An acidic, loop-rich surface poses a problem of compensation: its carboxylates and exposed backbone groups give up water reluctantly, and a binder must repay them with hydrogen bonds and close packing. Here such a surface belonged to a bacterial cupin domain-containing protein, and the binder was a nanobody. All structures and binding outcomes were predicted by computation, not measured.

Target: MTYTPHEGPPETELQQTETGKRAAGPGWFVVNAREAPWERLEGGGQATLLEPKQHRFEQLGVNVHVLSPGEPSTKYHGESAQEGFLVISGECTLLVEGAERTLRAWDFFHCPAWTHHAIVGAGDGPCAIVMIGHRPDEEIDYPADPAAASYGAAADPPTNSGREAYADWPESAEVAYQEGWLPQVNRG

Starting nanobody, numbered sequentially: EVQLVESGGGLVQPGGSLRLSCAASGGTFSSYIIGWFRQAPGKEREFVAAIHPKYGGTAYADSVKGRFTISADNSKNTAYLQMNSLKPEDTAVYYCAKLDFGIYSDWGQGTLVTVSS

The predicted pose of the binder on its target:
Amino acid sequence: MTYTPHEGPPETELQQTETGKRAAGPGWFVVNAREAPWERLEGGGQATLLEPKQHRFEQLGVNVHVLSPGEPSTKYHGESAQEGFLVISGECTLLVEGAERTLRAWDFFHCPAWTHHAIVGAGDGPCAIVMIGHRPDEEIDYPADPAAASYGAAADPPTNSGREAYADWPESAEVAYQEGWLPQVNRG
Amino acid sequence: EVQLVESGGGLVQPGGSLRLSCAASGGTFSSYIIGWFRQAPGKEREFVAAIHPKYGGTAYADSVKGRFTISADNSKNTAYLQMNSLKPEDTAVYYCAKLDFGIYSDWGQGTLVTVSS
Repeated sequence: MTYTPHEGPPETELQQTETGKRAAGPGWFVVNAREAPWERLEGGGQATLLEPKQHRFEQLGVNVHVLSPGEPSTKYHGESAQEGFLVISGECTLLVEGAERTLRAWDFFHCPAWTHHAIVGAGDGPCAIVMIGHRPDEEIDYPADPAAASYGAAADPPTNSGREAYADWPESAEVAYQEGWLPQVNRG
Repeated sequence: EVQLVESGGGLVQPGGSLRLSCAASGGTFSSYIIGWFRQAPGKEREFVAAIHPKYGGTAYADSVKGRFTISADNSKNTAYLQMNSLKPEDTAVYYCAKLDFGIYSDWGQGTLVTVSS
């Protein structure tokens, strides 16, 4: 059998911005989440911005969300793409297809396409969650849900439009990491 | 800028009840999550309860679930913490704060709750 090599991508440079270090183009990179830019949604927590602005990840979306107790991450929704959620610290409440589940550090939620869900911070402090989504993610549904509505996290009326679903949430903003969002560990 | 003032603390026997108030001025109360925290001597501040005044959703620390109830009166710009079945371990200075941009801020000066025989 003849070996056929594949060219790997080059390393891309990280650029320091006002809010953190962000990759400049396509290619591989390493960034510490505490040094990356974050996106803040009032009432919707904070999430890392790991992707270069002009080079969205093609197959997997990945970010870290941090939620304070009572704070939702998104509107209640289901989408055509599979998702996975791993809690890395703290506690959150999963609202899923009419059920409610408490998730704690190292709990994993497998979310097949069209599983309607929302996640709300819970417990004694911030909850940190790695969220992973398949791409492309071309279709989405924002149904009503009374439990999610109590956190401002349900569309009213139901819609397939993100713009309509989030109209009552403030615009997001880029922010720098703030101490206390992620658990303390020995840092390199 | 929102200013928060706590009141309602005092001395109470184990098993008793108190209601704390967190009155806000200088801004729209209902657009913020309001949280209660407490700090016992020699311990770190810990989360107690939070409420979305506009939407009504609540969250509670495990140690107070079933005993404490957070509520809000938007017409008075005030959040309340009803504390029932109080235990000596609930002794602390209680603070309220608003959640702003992912960080609790605008802390009040605190109100002392002492639970002892």

Each candidate was made from, and compared with, the best design so far, called the parent sequence.

## Candidate 1

The predicted verdict on Gly102Arg/Tyr104Lys was greatly reduced binding. In the nanobody's CDR3, the Gly102 backbone had hydrogen-bonded to target Trp181, while Tyr104 grazed target Ser68 and Pro69. No reliable pose emerged. Despite the target's acidity, long cationic side chains may have been hard to accommodate here.

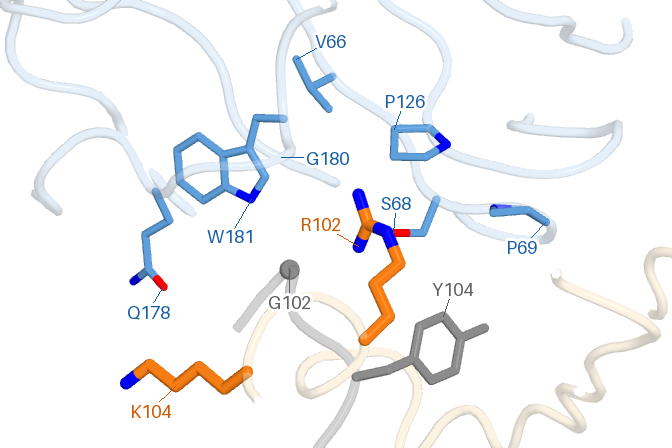
Gly102Arg/Tyr104Lys overlaid on the parent pose near target Ser68, Pro69 and Trp181, with old side chains gray, new ones orange and target residues blue. Throughout, dashed lines are the polar contacts of just the one model drawn; some don't hold up in repeat predictions, and the text doesn't count them.

## Candidate 2

Gly56Gln/Leu99Tyr sent predicted binding far below the parent's. Gly56 in CDR2 had brushed target Ser150, and Leu99 in CDR3 had packed against target Ser68 and Glu71. Both replacements added bulk, but the complex was too uncertain to implicate either.

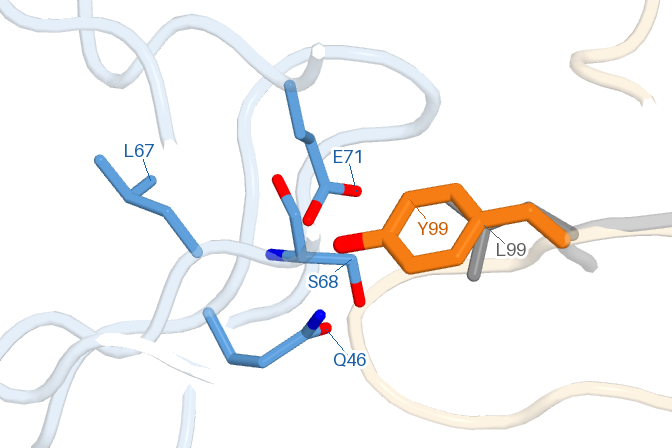
Leu99Tyr overlaid on the parent pose near target Ser68 and Glu71.

## Candidate 3

The binder with His52Phe/Tyr104Leu was expected to bind far less avidly. His52 in CDR2 had hydrogen-bonded to the target's Gly70 backbone and lain against its Tyr151. Phenylalanine cannot make that bond, a possible cost, although Tyr104 also lost its ring and hydroxyl. No dependable pose remained.

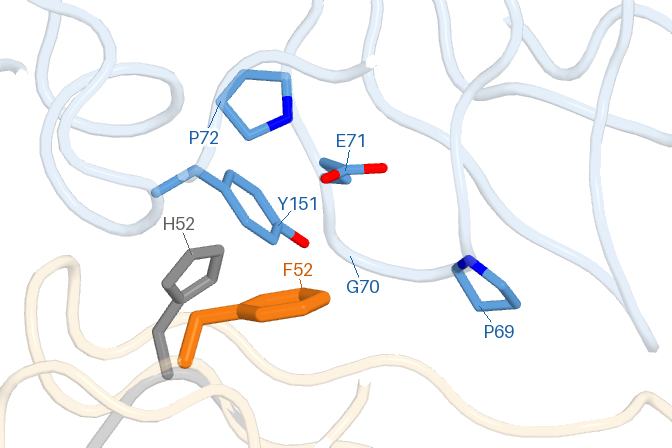
His52Phe overlaid on the parent pose near target Gly70 and Tyr151.

## Candidate 4

One would have expected the Tyr55Leu variant to bind much more weakly. This CDR2 tyrosine had rested against target Ser150, Tyr151 and Gly152. The variant found no convincing placement, suggesting that this parent depended on the broad aromatic side chain.

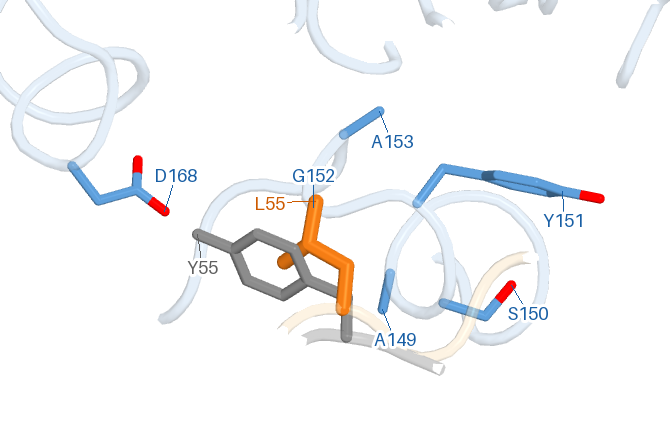
Tyr55Leu overlaid on the parent pose near target Ser150, Tyr151 and Gly152.

## Candidate 5

Ile33Gly/Ile103Val made for a far worse predicted binder. Ile33 in CDR1 had packed against target Glu71, and Ile103 in CDR3 against target Gln178. Both substitutions removed nonpolar surface, which perhaps explained the lack of a settled pose.

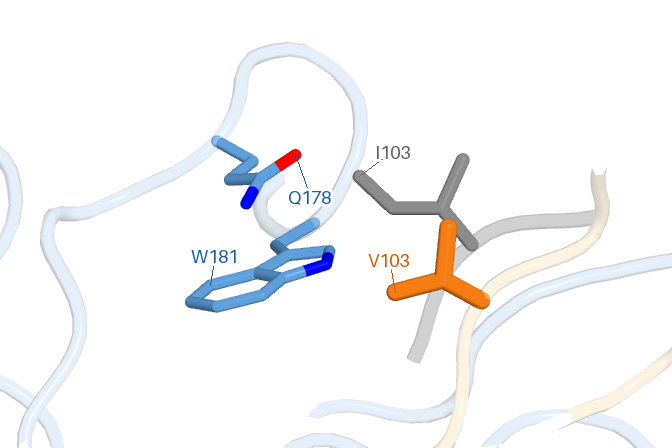
Ile103Val overlaid on the parent pose near target Gln178 and Trp181.

## Candidate 6

Ser31Thr/Leu99Tyr was modelled as a much weaker binder, again without a trustworthy pose. Ser31 in CDR1 had only skimmed target Glu42. A second setback involving Tyr99 suggested that its ring fitted poorly against target Ser68 and Glu71, though it was never tested alone.

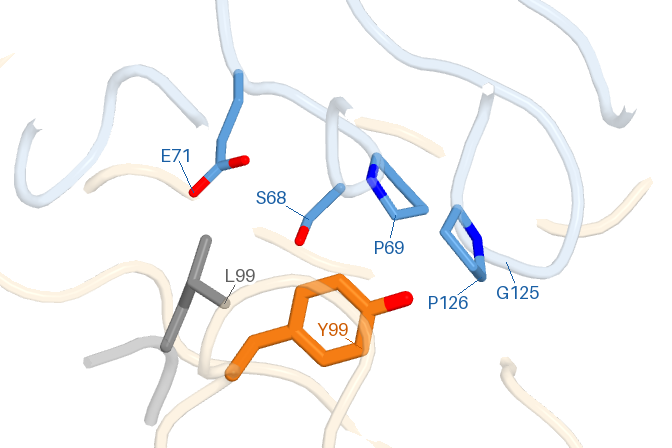
Leu99Tyr near target Ser68, Pro69 and Glu71.

## Candidate 7

The computed verdict on Thr58Ser/Gly102Ala was sharply reduced binding, with the pose unresolved. Thr58 in CDR2 and Gly102 had made backbone hydrogen bonds with target Tyr151 and Trp181, respectively. Such bonds depend on loop geometry, which losing or adding a methyl group might have disturbed.

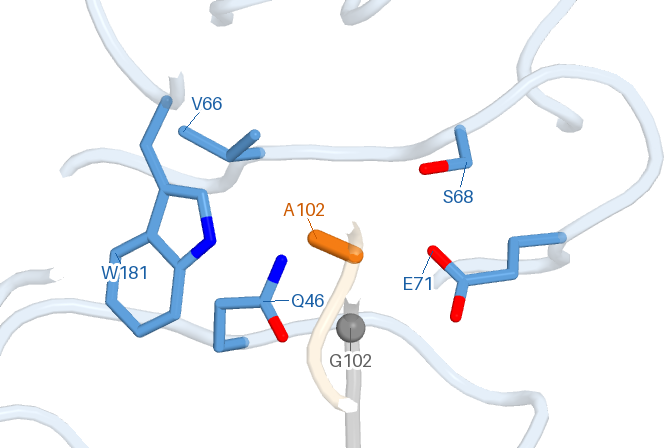
Gly102Ala near target Ser68, Glu71 and Trp181.

## Candidate 8

With Ala50Gly, predicted binding fell steeply and no credible pose survived. Ala50 in CDR2 had made only glancing contact with target Pro69, too little to explain the loss. Glycine may have loosened the nanobody's own structure.

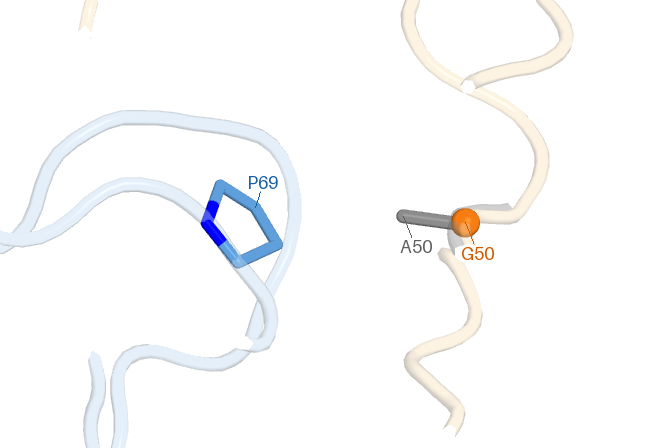
Ala50Gly beside target Pro69.

## Candidate 9

The binder with Ser31Asn/Gly56Val was expected to bind less avidly. Like their predecessors, Asn31 only grazed target Glu42 and Val56 target Ser150. The contacts offered no explanation, and the starting sequence remained the parent.

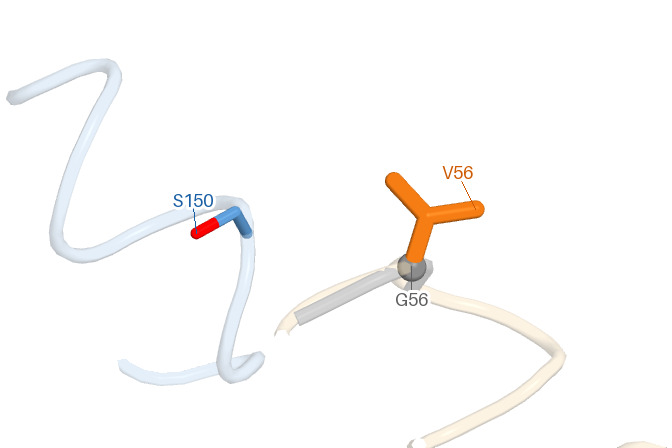
Gly56Val beside target Ser150.

## Candidate 10

One would have expected Ser31Pro/Phe101Leu to bind more tightly. Pro31 still brushed target Glu42, and Leu101 in CDR3 packed against target Arg40 as phenylalanine had, while the nanobody's Leu99 lost its packing on target Ser68. These contacts did not account for the gain. Both substitutions were carried forward.

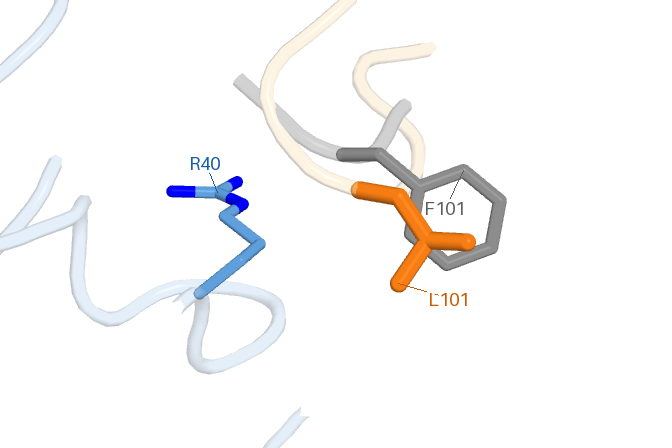
Phe101Leu beside target Arg40.

## Candidate 11

Ile33Leu/Tyr55Leu made for a better predicted binder, and the pose shifted. Leu33 packed against target Gly70 as well as Glu71. Tyr55 had lain along target Ser150 to Gly152 and, in this parent, hydrogen-bonded to target Asp168; Leu55 instead met target Trp169, a suitable nonpolar partner.

The backbone pairing with target Ser150 passed from nanobody Gly57 to Thr58, and Ala59 replaced His52 against target Tyr151. Framework Phe47 exchanged packing on target Asp124 for a backbone hydrogen bond. Since Tyr55Leu alone had been very costly, its effect apparently depended on the surrounding sequence and pose. This candidate became the parent.

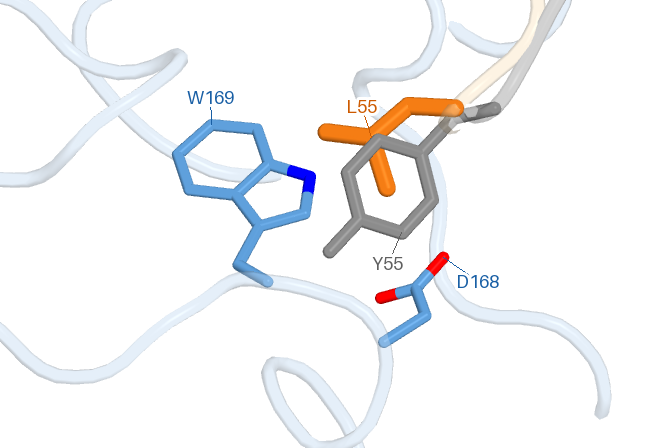
Tyr55Leu near target Asp168 and Trp169, with the earlier binder laid onto the variant's pose.

## Candidate 12

Gly56Leu/Ala59Phe was modelled as a far weaker binder. Leu56 lost glycine's light touch on target Ser150. Phe59 kept alanine's contact with target Tyr151 and also reached Gly70, Val120 and Ala122, while nanobody Leu55 gained packing on target Asp168. The ring may have crowded the interface, or position 56 may have needed glycine's flexibility.

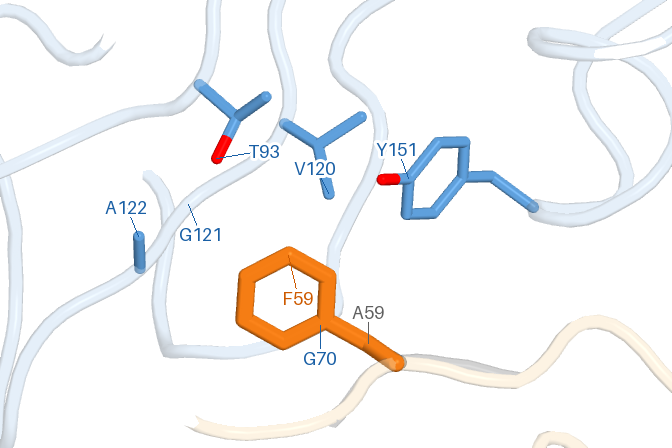
Ala59Phe near target Gly70, Val120, Ala122 and Tyr151.

## Candidate 13

The predicted verdict on Tyr32Ser was improved binding. Both side chains at this CDR1 position merely skimmed target Glu42, so no new contact explained the gain. Removing a bulky ring perhaps let neighboring residues settle. Ser32 joined the parent sequence.

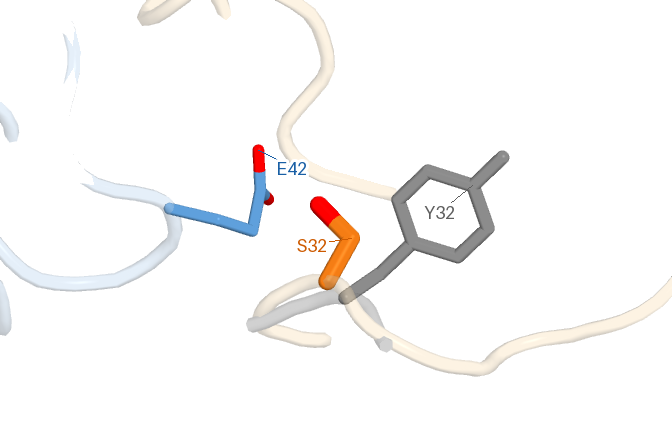
Tyr32Ser beside target Glu42.

## Candidate 14

Pro31Ser left predicted binding about level with the parent's. Proline had by then packed against target Glu42, whereas serine only grazed it, so that packing seemed dispensable. This hinted that Phe101Leu had driven their earlier joint gain, although the background had since changed. Pro31 stayed.

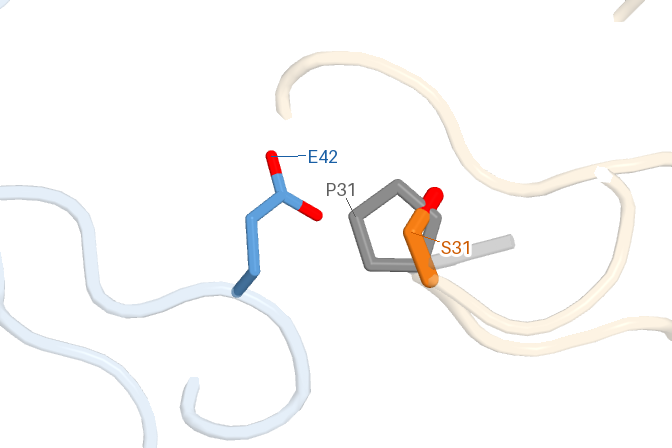
Pro31Ser beside target Glu42.

## Candidate 15

The binder with Pro31Leu/His52Ile was expected to bind less avidly. Leu31 loosened the contact with target Glu42. His52 had lightly touched target Glu42 and Gly43; Ile52 brushed Gly43, Pro72 and Tyr151. Nanobody Glu46 no longer lay near the like-charged target Asp124, but any relief was apparently outweighed, perhaps by adding nonpolar side chains without firm packing.

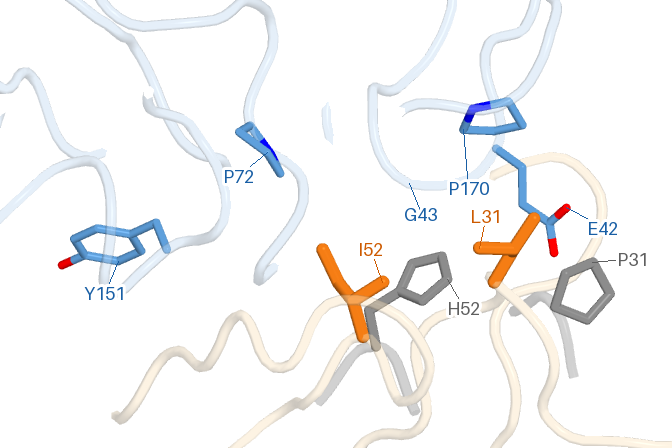
Pro31Leu/His52Ile near target Glu42, Gly43, Pro72 and Tyr151.

## Candidate 16

One would have expected Ala50Asn/His52Val to bind much more weakly, and no reliable pose was found. The slight contacts of Ala50 with target Pro69, and of His52 with target Glu42 and Gly43, explained little. Both positions may have helped shape CDR2.

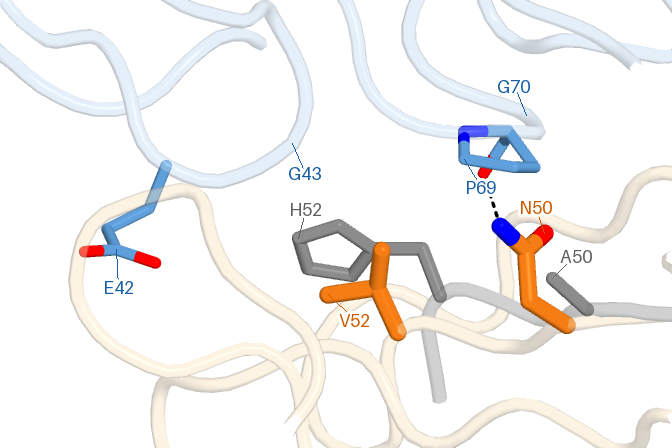
Ala50Asn/His52Val near target Glu42, Gly43, Pro69 and Gly70.

## What the predictions favored

The best design was candidate 13, carrying Ser31Pro/Tyr32Ser/Ile33Leu/Tyr55Leu/Phe101Leu. It had a confidently modelled interface and was predicted to bind far better than the starting nanobody.

Final nanobody: EVQLVESGGGLVQPGGSLRLSCAASGGTFSPSLIGWFRQAPGKEREFVAAIHPKLGGTAYADSVKGRFTISADNSKNTAYLQMNSLKPEDTAVYYCAKLDLGIYSDWGQGTLVTVSS

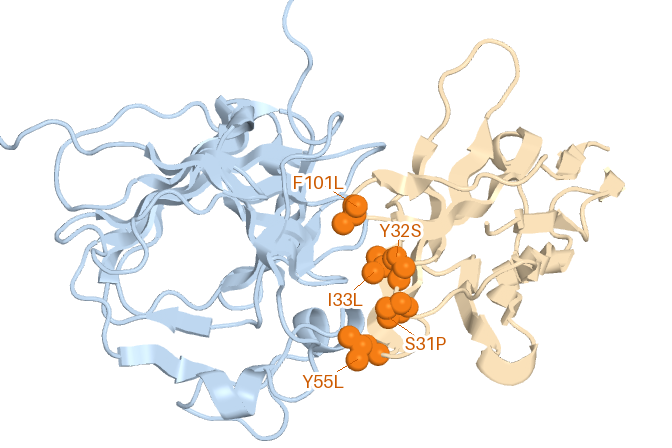
The final complex, with the target pale blue, the binder pale orange and the substituted side chains as orange spheres.

The predictions favored close coverage of the target's Ser68 to Glu71 loop. Aliphatic nanobody Leu33 and Leu99 packed against it, aromatic Phe47 and Tyr104 covered its Pro69, and Gly102 and Tyr104 supplied hydrogen bonds. Nearby, aliphatic Leu101 and Ile103 met target Gln178, Gly180 and Trp181, with a backbone hydrogen bond between Leu101 and Trp181.

Elsewhere, nanobody Thr58 paired backbones with target Ser150, and small Ala59 lay against target Tyr151. Framework Lys65 formed a salt bridge with target Glu100, although Glu46 and Asp62 remained near like charges.

The predictions also favored serine over tyrosine at nanobody position 32, accepted proline or serine at 31, and supported Leu55 only in the later background. Changes to avoid included replacing Ala50 and, on the weaker evidence of paired substitutions, replacing His52, enlarging Gly56, Ala59, Leu99 or Gly102, or stripping nonpolar bulk from positions 33 and 103.